A nanobody against a mercuric ion binding protein

The target was a mercuric ion binding protein from Acetobacteraceae.

Target sequence: MKPITRLAAALGLVLATGTMASAAEQMATLEVQNVSCVTCAPIVKRTLTRVPGVSRVAVTEGNGTATATVTFDTAKADVAALVQATTNAGFPSRAVQ

Starting nanobody, numbered sequentially along the chain: QVQLVESGGGLVQAGGSLRLSCAASGSISGAWALGWYRQAPGKQRELVAVILNRGRILYADSVEGRSTISSDNAKNTVYLQLSSLKPEDTAVYYCNAVYRPYGNGRGSPDYWGQGTQVTVSS

In silico complex, binder last:
Amino acid sequence: MKPITRLAAALGLVLATGTMASAAEQMATLEVQNVSCVTCAPIVKRTLTRVPGVSRVAVTEGNGTATATVTFDTAKADVAALVQATTNAGFPSRAVQ
Amino acid sequence: QVQLVESGGGLVQAGGSLRLSCAASGSISGAWALGWYRQAPGKQRELVAVILNRGRILYADSVEGRSTISSDNAKNTVYLQLSSLKPEDTAVYYCNAVYRPYGNGRGSPDYWGQGTQVTVSS
């Protein structure tokens, strides 16, 4: 009898999980308010850069706002943590896509 | 209108310390942000340290652990203590104050001092 030979089909399960990006980086875009002074964008950039798991921050200024593009490790940070960091620094923000 | 005057720069050997001072001609107690920036030859001005009006302090990675920013509202003075100085800390250091953040594209007035030179010899 052969119930054990069905375990050969379980070998394919290893490949289905091998591409898991569980520690992969993700990119989020935030619209950031109150970016209206010469030094505001550098402060926003530093605020986001120091969030654990953040590897890259780019800030582009607009008319009293900025767009922050943030690359981060999803095992260490999430979008809510990014929004909270800028908000606590005096720059309310929201995720946009 | 506020004038800012930096002092305390100079020549120091690597590993040494300096305390920079920024005297304001008006009150700093209402400032939204008080900070220190620096510009090395051939480089863009970069953030060193900033105090935000709710007491949050941020440091650049390059000086975190080696610098302390503080303010004395009674003396209208902002300080930057630098320690374990390295040759790459050589720059003109500028004080900056921002009094009001404005939304929707309105400019926030900010003020700059003339700068004080810090030179770190190896």
């Amino acid at each position: 009898m052969k119930p054990i030979t069905r375990l050969a089909a379980a070998l394919g399960l290893v490949l289905a999980t091998g591409t898991m990006a569980s520690a992969a980086e993700q990119m989020a875009t935030l619209e950031v308010q109150n970016v209206s002074c010469v030094t505001c964008a550098p402060i926003v950039k530093r605020t986001l850069t120091r969030v654990p798991g953040v590897s890259r921050v780019a800030v582009t200024e607009g008319n009293g706002t900025a767009t922050a593009t943030v690359t981060f490790d999803t095992a260490k940070a999430d979008v809510a943590a990014l929004v909270q960091a800028t908000t606590n620094a005096g720059f309310p923000s929201r995720a946009v896509q | 209108q506020v004038q800012l005057v930096e002092s305390g720069g100079g020549l120091v050997q690597a590993g040494g310390s300096l305390r920079l001072s920024c005297a304001a001609s008006g009150s700093i107690s209402g400032a939204w942000a008080l900070g220190w920036y620096r510009q090395a030859p051939g480089k863009q001005r970069e953030l060193v340290a900033v105090i935000l009006n709710r007491g949050r302090i941020l440091y650049a990675d390059s000086v975190e652990g080696r610098s302390t920013i503080s303010s004395d509202n009674a003396k209208n003075t902002v300080y930057l203590q630098l320690s374990s100085l390295k040759p790459e800390d050589t720059a003109v250091y500028y004080c900056n104050a921002v009094y009001r953040p404005y939304g929707n594209g309105r400019g926030s007035p900010d003020y700059w001092g003339q700068g004080t030179q810090v030179t770190v010899s190896s």

All structures and binding changes described here were predicted by computer, not measured at the bench.

1. We began with Asn96Pro, at the base of the nanobody's CDR3, where the asparagine had only grazed the target's Thr39. This mutant ranked worse than the starting design, which remained the current lead. No reliable binding pose emerged. Proline restricts the backbone and has no amide hydrogen to donate, so it may have disturbed the strand leading into the loop.

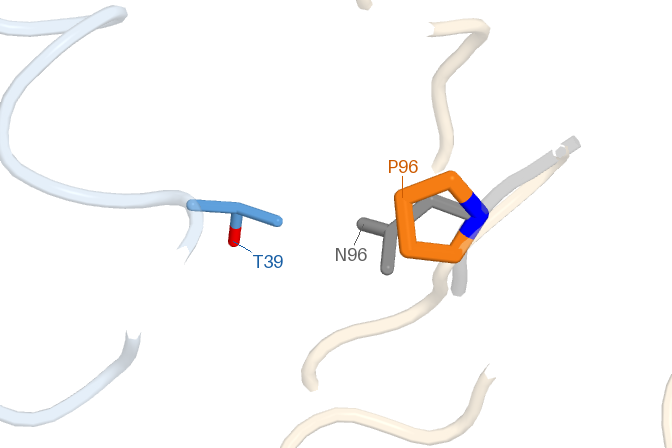
Asn96Pro beside target Thr39, with the old side chain in gray, the new one in orange and target residues in blue. Each close-up shows one of several predicted models, with close polar atoms joined by dashes; the description keeps to bonds found in a majority of the models.

2. Leu52Phe altered a CDR2 leucine that rested against the target's Ile43 and Ala89. The modelled interaction got far weaker, and we kept the current lead. The nanobody could no longer be placed with confidence. Both side chains are hydrophobic, so the likely trouble was shape: a broad, rigid ring may not have fitted where the branched leucine did.

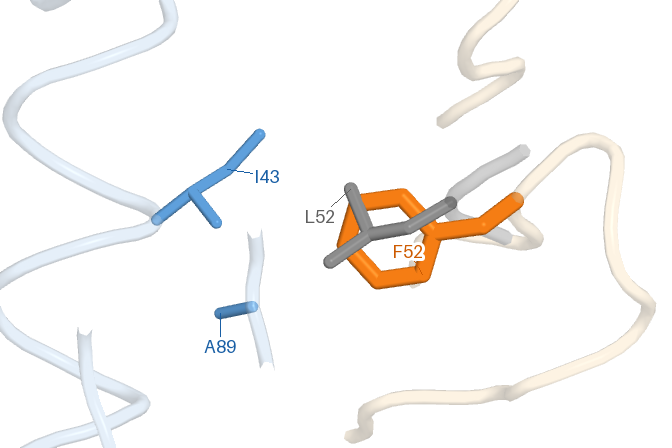
Leu52Phe with target Ile43 and Ala89.

3. Next came Asp110Phe, late in CDR3, where the aspartate lay against the target's Val38. It was predicted to destabilize the complex severely and was dropped. Again there was no trustworthy pose. A hydrophobic ring might seem a natural partner for valine, but it may have crowded the contact or upset the conformation of CDR3.

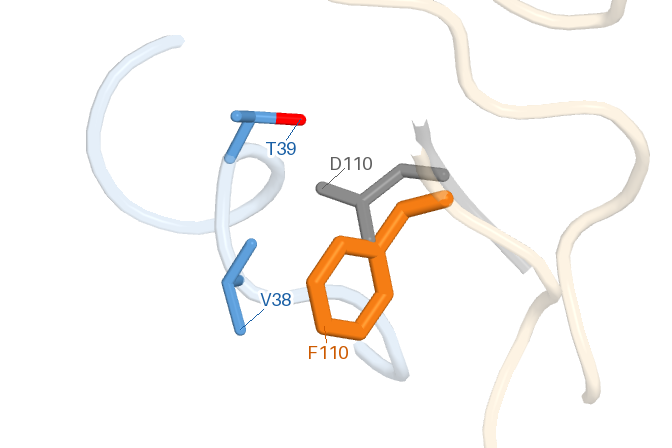
Asp110Phe with target Val38 and Thr39.

4. Pro101Lys replaced a CDR3 proline that brushed the target's Asn34 and Ser36. The mutant ranked about level with the current lead and did not displace it. The lysine found no lasting partner on the target, which suggested that this position contributed little to the interface.

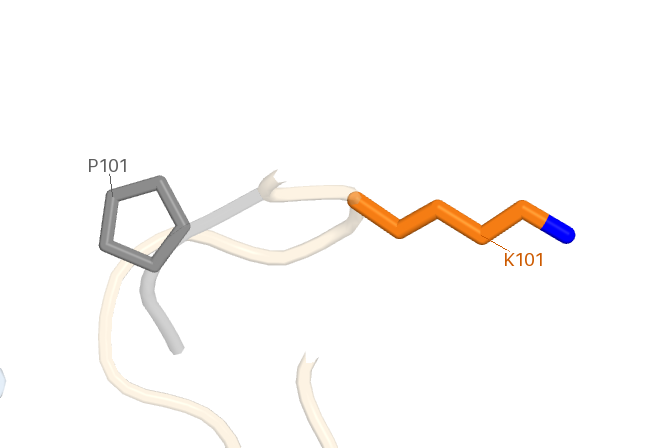
Pro101Lys, with the old binder overlaid on the new pose and no target residue near enough to draw.

5. In CDR1, Trp32Leu exchanged a tryptophan that sat against the target's Cys40 and Phe91. This was predicted to diminish binding, so the current lead stood. The leucine met target Gly90 and Phe91 instead, and the nanobody's Ser108 lost its backbone hydrogen bond to target Ser36. Leucine kept the site hydrophobic, but probably made a poorer partner for Phe91 than a flat aromatic ring.

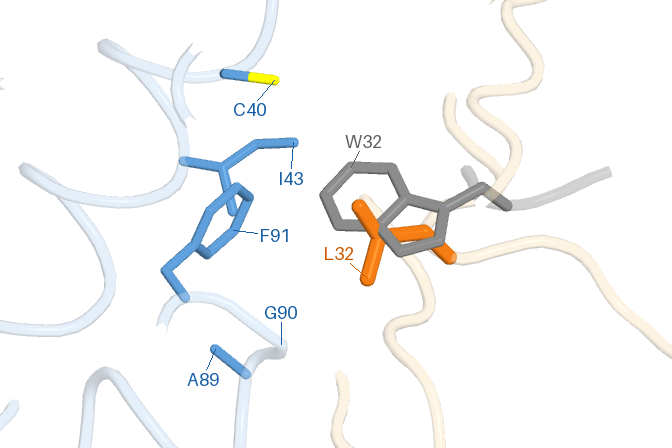
Trp32Leu with target Cys40, Ile43, Ala89, Gly90 and Phe91.

6. Leu58Lys put a positive charge in CDR2, where leucine had leaned on the target's Arg50. Predicted binding was essentially unchanged, and the mutation was not kept. The nanobody took up a different pose, however, with the lysine against target Thr74. Repulsion from Arg50 may have contributed, and the similar ranking did not show that lysine suited the original site.

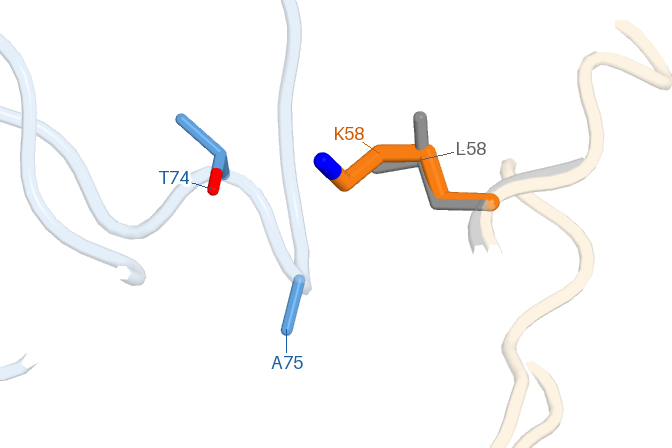
Leu58Lys with target Thr74 and Ala75, the old binder overlaid on the new pose.

7. Its CDR2 neighbour was changed by Tyr59Gln. The tyrosine had used its backbone to hydrogen bond with the target's Arg46. The modelled interaction held steady, as did the current lead. Glutamine made the same bond, presumably because a main-chain contact depends little on the side chain attached.

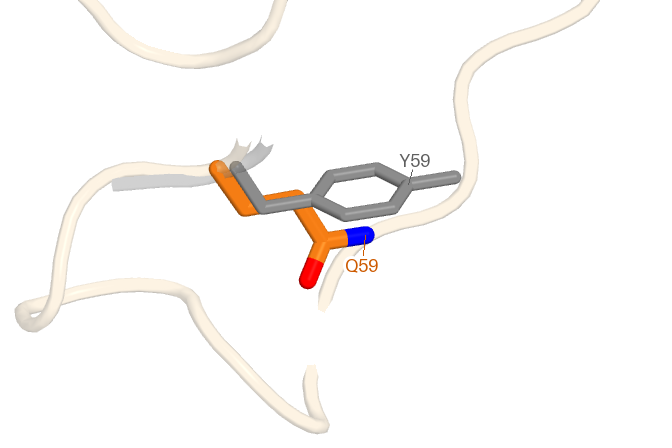
Tyr59Gln, with no target residue close enough to be shown.

8. Gly103Pro stiffened CDR3 at a glycine that had only skimmed the target's Ser36. It ranked neither better nor worse and was left behind. The proline had no persistent contact with the target, although the nanobody's Trp32 picked up target Gly90. This part of the loop apparently tolerated a more rigid backbone without profiting from it.

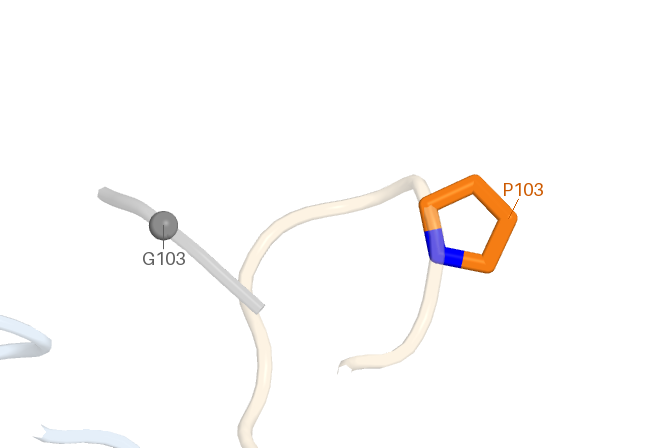
Gly103Pro, with the old binder superimposed on the new pose and no target residue within drawing range.

9. Trp32Phe returned to the CDR1 tryptophan that contacted the target's Cys40 and Phe91. The mutation was predicted to boost binding, and this mutant became the current lead. Phenylalanine settled against target Gly90 and Phe91. Leucine had reached those same residues and ranked worse, so the difference probably lay in the ring: aromatic like tryptophan, but compact enough to fit this loop more closely.

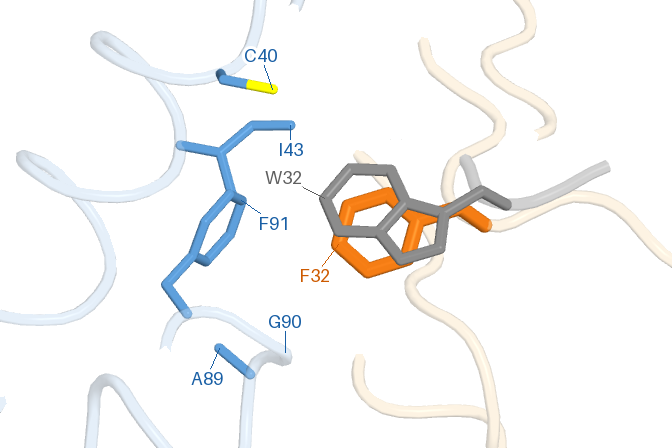
Trp32Phe with target Cys40, Ile43, Ala89, Gly90 and Phe91.

10. With Phe32 in place, Leu52Pro changed the CDR2 leucine lying on the target's Ile43 and Ala89. The mutant ranked far worse than the current lead and was discarded. Its pose could not be assigned with any confidence. Proline probably lacked the reach to cover that hydrophobic patch and may also have distorted CDR2. Together with the phenylalanine result, this pointed to a site particular about shape.

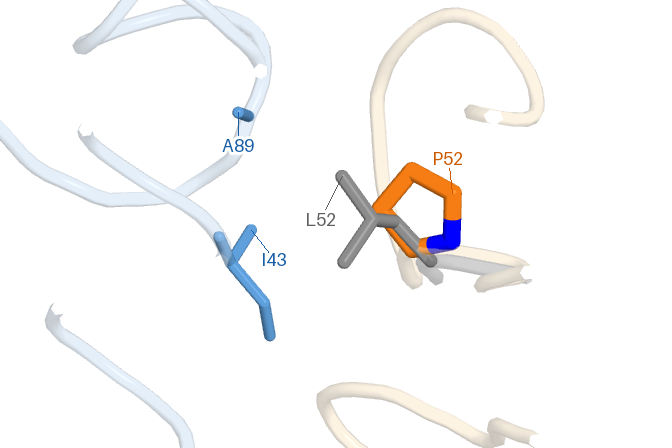
Leu52Pro with target Ile43 and Ala89.

11. Ser108Phe replaced a CDR3 serine that hydrogen bonded to the target's Ser36. The modelled interaction got stronger, making the mutant with both Phe32 and Phe108 the current lead. The new ring lay across target Asn34 and Ser36, and the backbone of residue 108 hydrogen bonded to that of Ser36. The nanobody's Tyr102 gave up a contact with Asn34. Broader coverage of the target loop, secured by main-chain pairing, probably outweighed the loss of the serine hydroxyl.

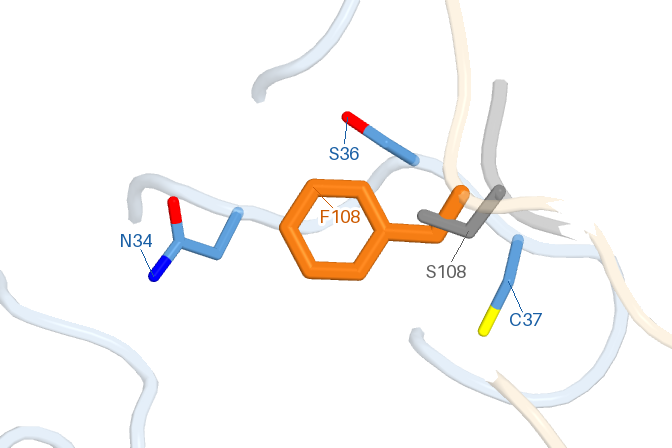
Ser108Phe with target Asn34, Ser36 and Cys37.

12. Tyr59Asp introduced a negative charge at the CDR2 position whose backbone bonded to the target's Arg46. Predicted stability hardly moved, so the current lead kept its tyrosine. The aspartate preserved the backbone bond and formed a salt bridge with target Arg50, while the nanobody's Leu58 gained contact with that same arginine. An exposed ion pair may only just repay the cost of shedding water, which could explain why these additions brought no advantage.

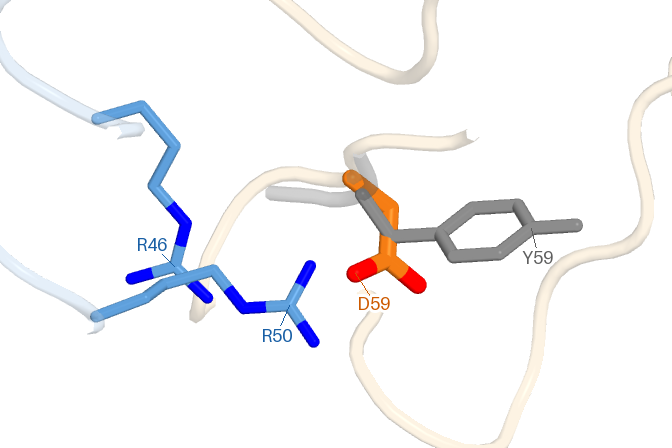
Tyr59Asp with target Arg46 and Arg50.

13. Gly107Arg added a long, charged side chain to CDR3, where glycine had made a glancing contact with the target's Ser36. It was predicted to stabilize the complex and joined Phe32 and Phe108 in the current lead. The arginine merely brushed target Ser36 and Val38, so the contacts did not explain the gain. Replacing a flexible glycine next to Phe108 may have steadied the loop.

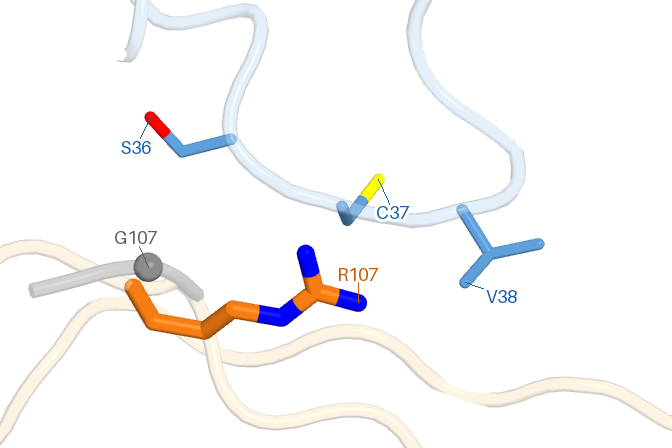
Gly107Arg with target Ser36, Cys37 and Val38.

14. Leu52Phe was then tried in this updated background, where the CDR2 leucine still touched the target's Ile43 and Ala89. Predicted binding diminished sharply, and the current lead retained leucine. As before, no dependable pose was found. The changes in CDR1 and CDR3 had apparently done nothing to make room for a ring here.

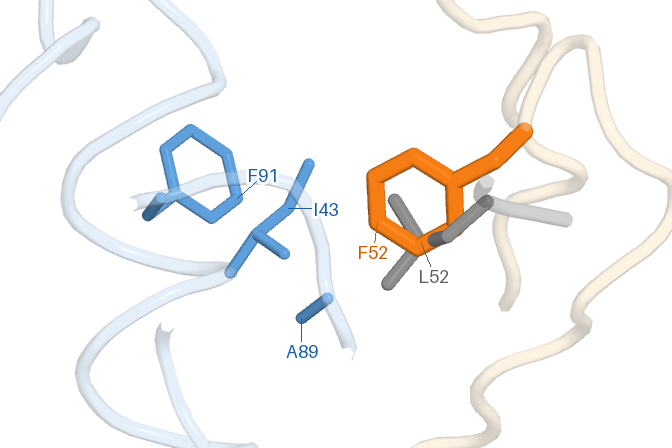
Leu52Phe with target Ile43, Ala89 and Phe91.

15. Tyr59Asp was also revisited, with the tyrosine's backbone still bonded to the target's Arg46. The mutant ranked on a par with the current lead, which stayed in place. The backbone bond survived, but this time no salt bridge to target Arg50 appeared. With or without that ion pair the outcome was alike, suggesting that the main chain did the useful work here.

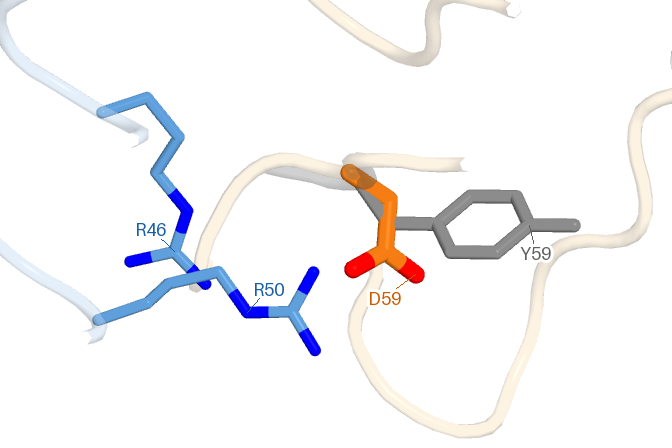
Tyr59Asp with target Arg46 and Arg50.

16. Phe32Gln put a polar amide in place of the CDR1 ring resting on the target's Gly90 and Phe91. The modelled interaction became much weaker, and the mutation was rejected. Glutamine made only faint contact with target Ala89 and Gly90, and the nanobody's Arg56 lost both its packing against target Asn88 and its hydrogen bond to that residue's backbone. Removing the ring seemed to loosen this whole side of the interface.

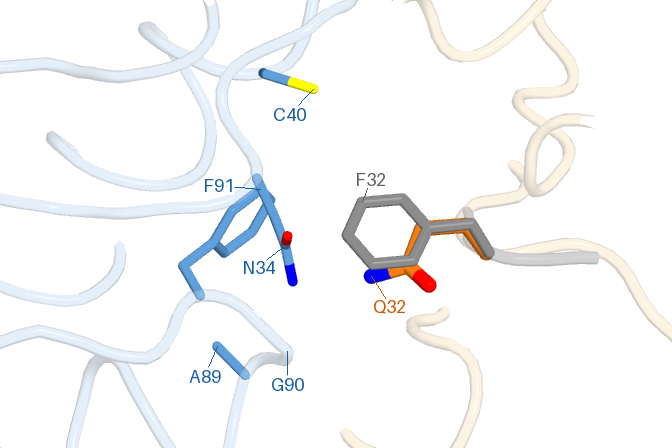
Phe32Gln with target Asn34, Cys40, Ala89, Gly90 and Phe91.

17. Arg106Leu swapped charge for hydrophobicity at a CDR3 position that only just reached the target's Ser36. It was predicted to leave binding about the same and was not adopted. The leucine's backbone hydrogen bonded to Ser36, and the nanobody's Trp112 gained contact with target Val38. Neither contact used the new side chain, whose identity appeared to matter little.

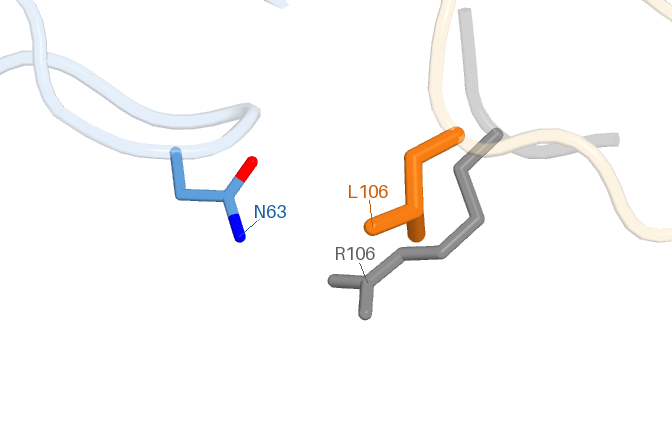
Arg106Leu with target Asn63.

18. Phe32Asp placed a short, acidic side chain where the CDR1 phenylalanine met the target's Gly90 and Phe91. A large destabilization was predicted, leaving the current lead unchanged. The aspartate held no consistent contact with the target, and the nanobody's Phe108 lost touch with target Asn34. A new salt bridge from nanobody Arg107 to target Glu61 did not compensate. A charged group was probably ill suited to the nonpolar surface that the ring had covered.

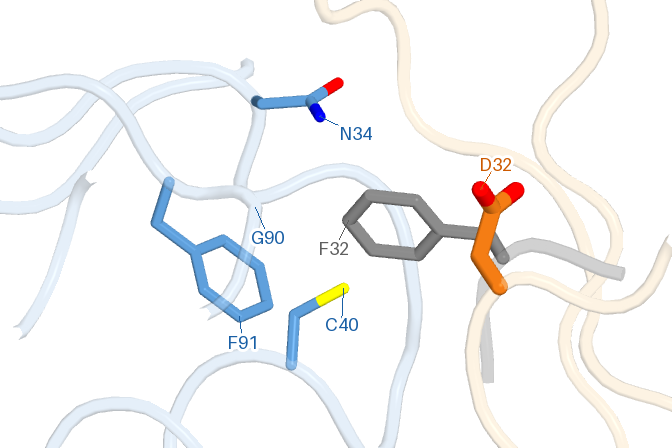
Phe32Asp with target Asn34, Cys40, Gly90 and Phe91.

The best design overall carried Trp32Phe, Gly107Arg and Ser108Phe. It ranked far better than the starting nanobody, and its interface was predicted with confidence.

Final sequence: QVQLVESGGGLVQAGGSLRLSCAASGSISGAFALGWYRQAPGKQRELVAVILNRGRILYADSVEGRSTISSDNAKNTVYLQLSSLKPEDTAVYYCNAVYRPYGNGRRFPDYWGQGTQVTVSS

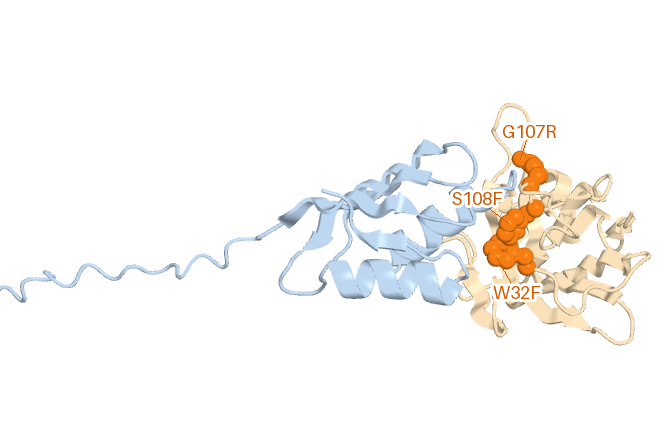
The final complex, with the target in pale blue, the binder in pale orange and the side chains that differ from the start as orange spheres.

So what did this target want from a binder? The predictions favored a compact aromatic ring at nanobody position 32, against target Gly90 and Phe91, and leucine at 52, on target Ile43 and Ala89. In CDR3 they favored phenylalanine at 108, covering target Asn34 and Ser36 with its backbone paired to Ser36, and arginine over glycine at 107, for reasons that remained uncertain.

Several positions were never varied but contributed contacts to the final model. The nanobody's acidic Asp61 and Glu64 formed salt bridges with target Arg46, and Glu64 also reached Arg50. Its Arg56 bonded to the backbone of target Asn88. Hydrophobic nanobody side chains supplied further packing: Tyr37 and Trp112 on target Thr39, Leu47 on Arg46, Val50 on Ile43, and Val98 on Cys37.

The predictions argued against leucine, and especially glutamine or aspartate, at nanobody position 32, and against phenylalanine or proline at 52. They also disfavored phenylalanine at 110 and proline at 96, where the retained asparagine hydrogen bonded to target Thr39 in the final model. Positions 59, 101, 103 and 106 tolerated the mutations tried without benefit, while lysine at 58 came with a different pose. Overall, the predictions favored well-fitted hydrophobic side chains over additional salt bridges.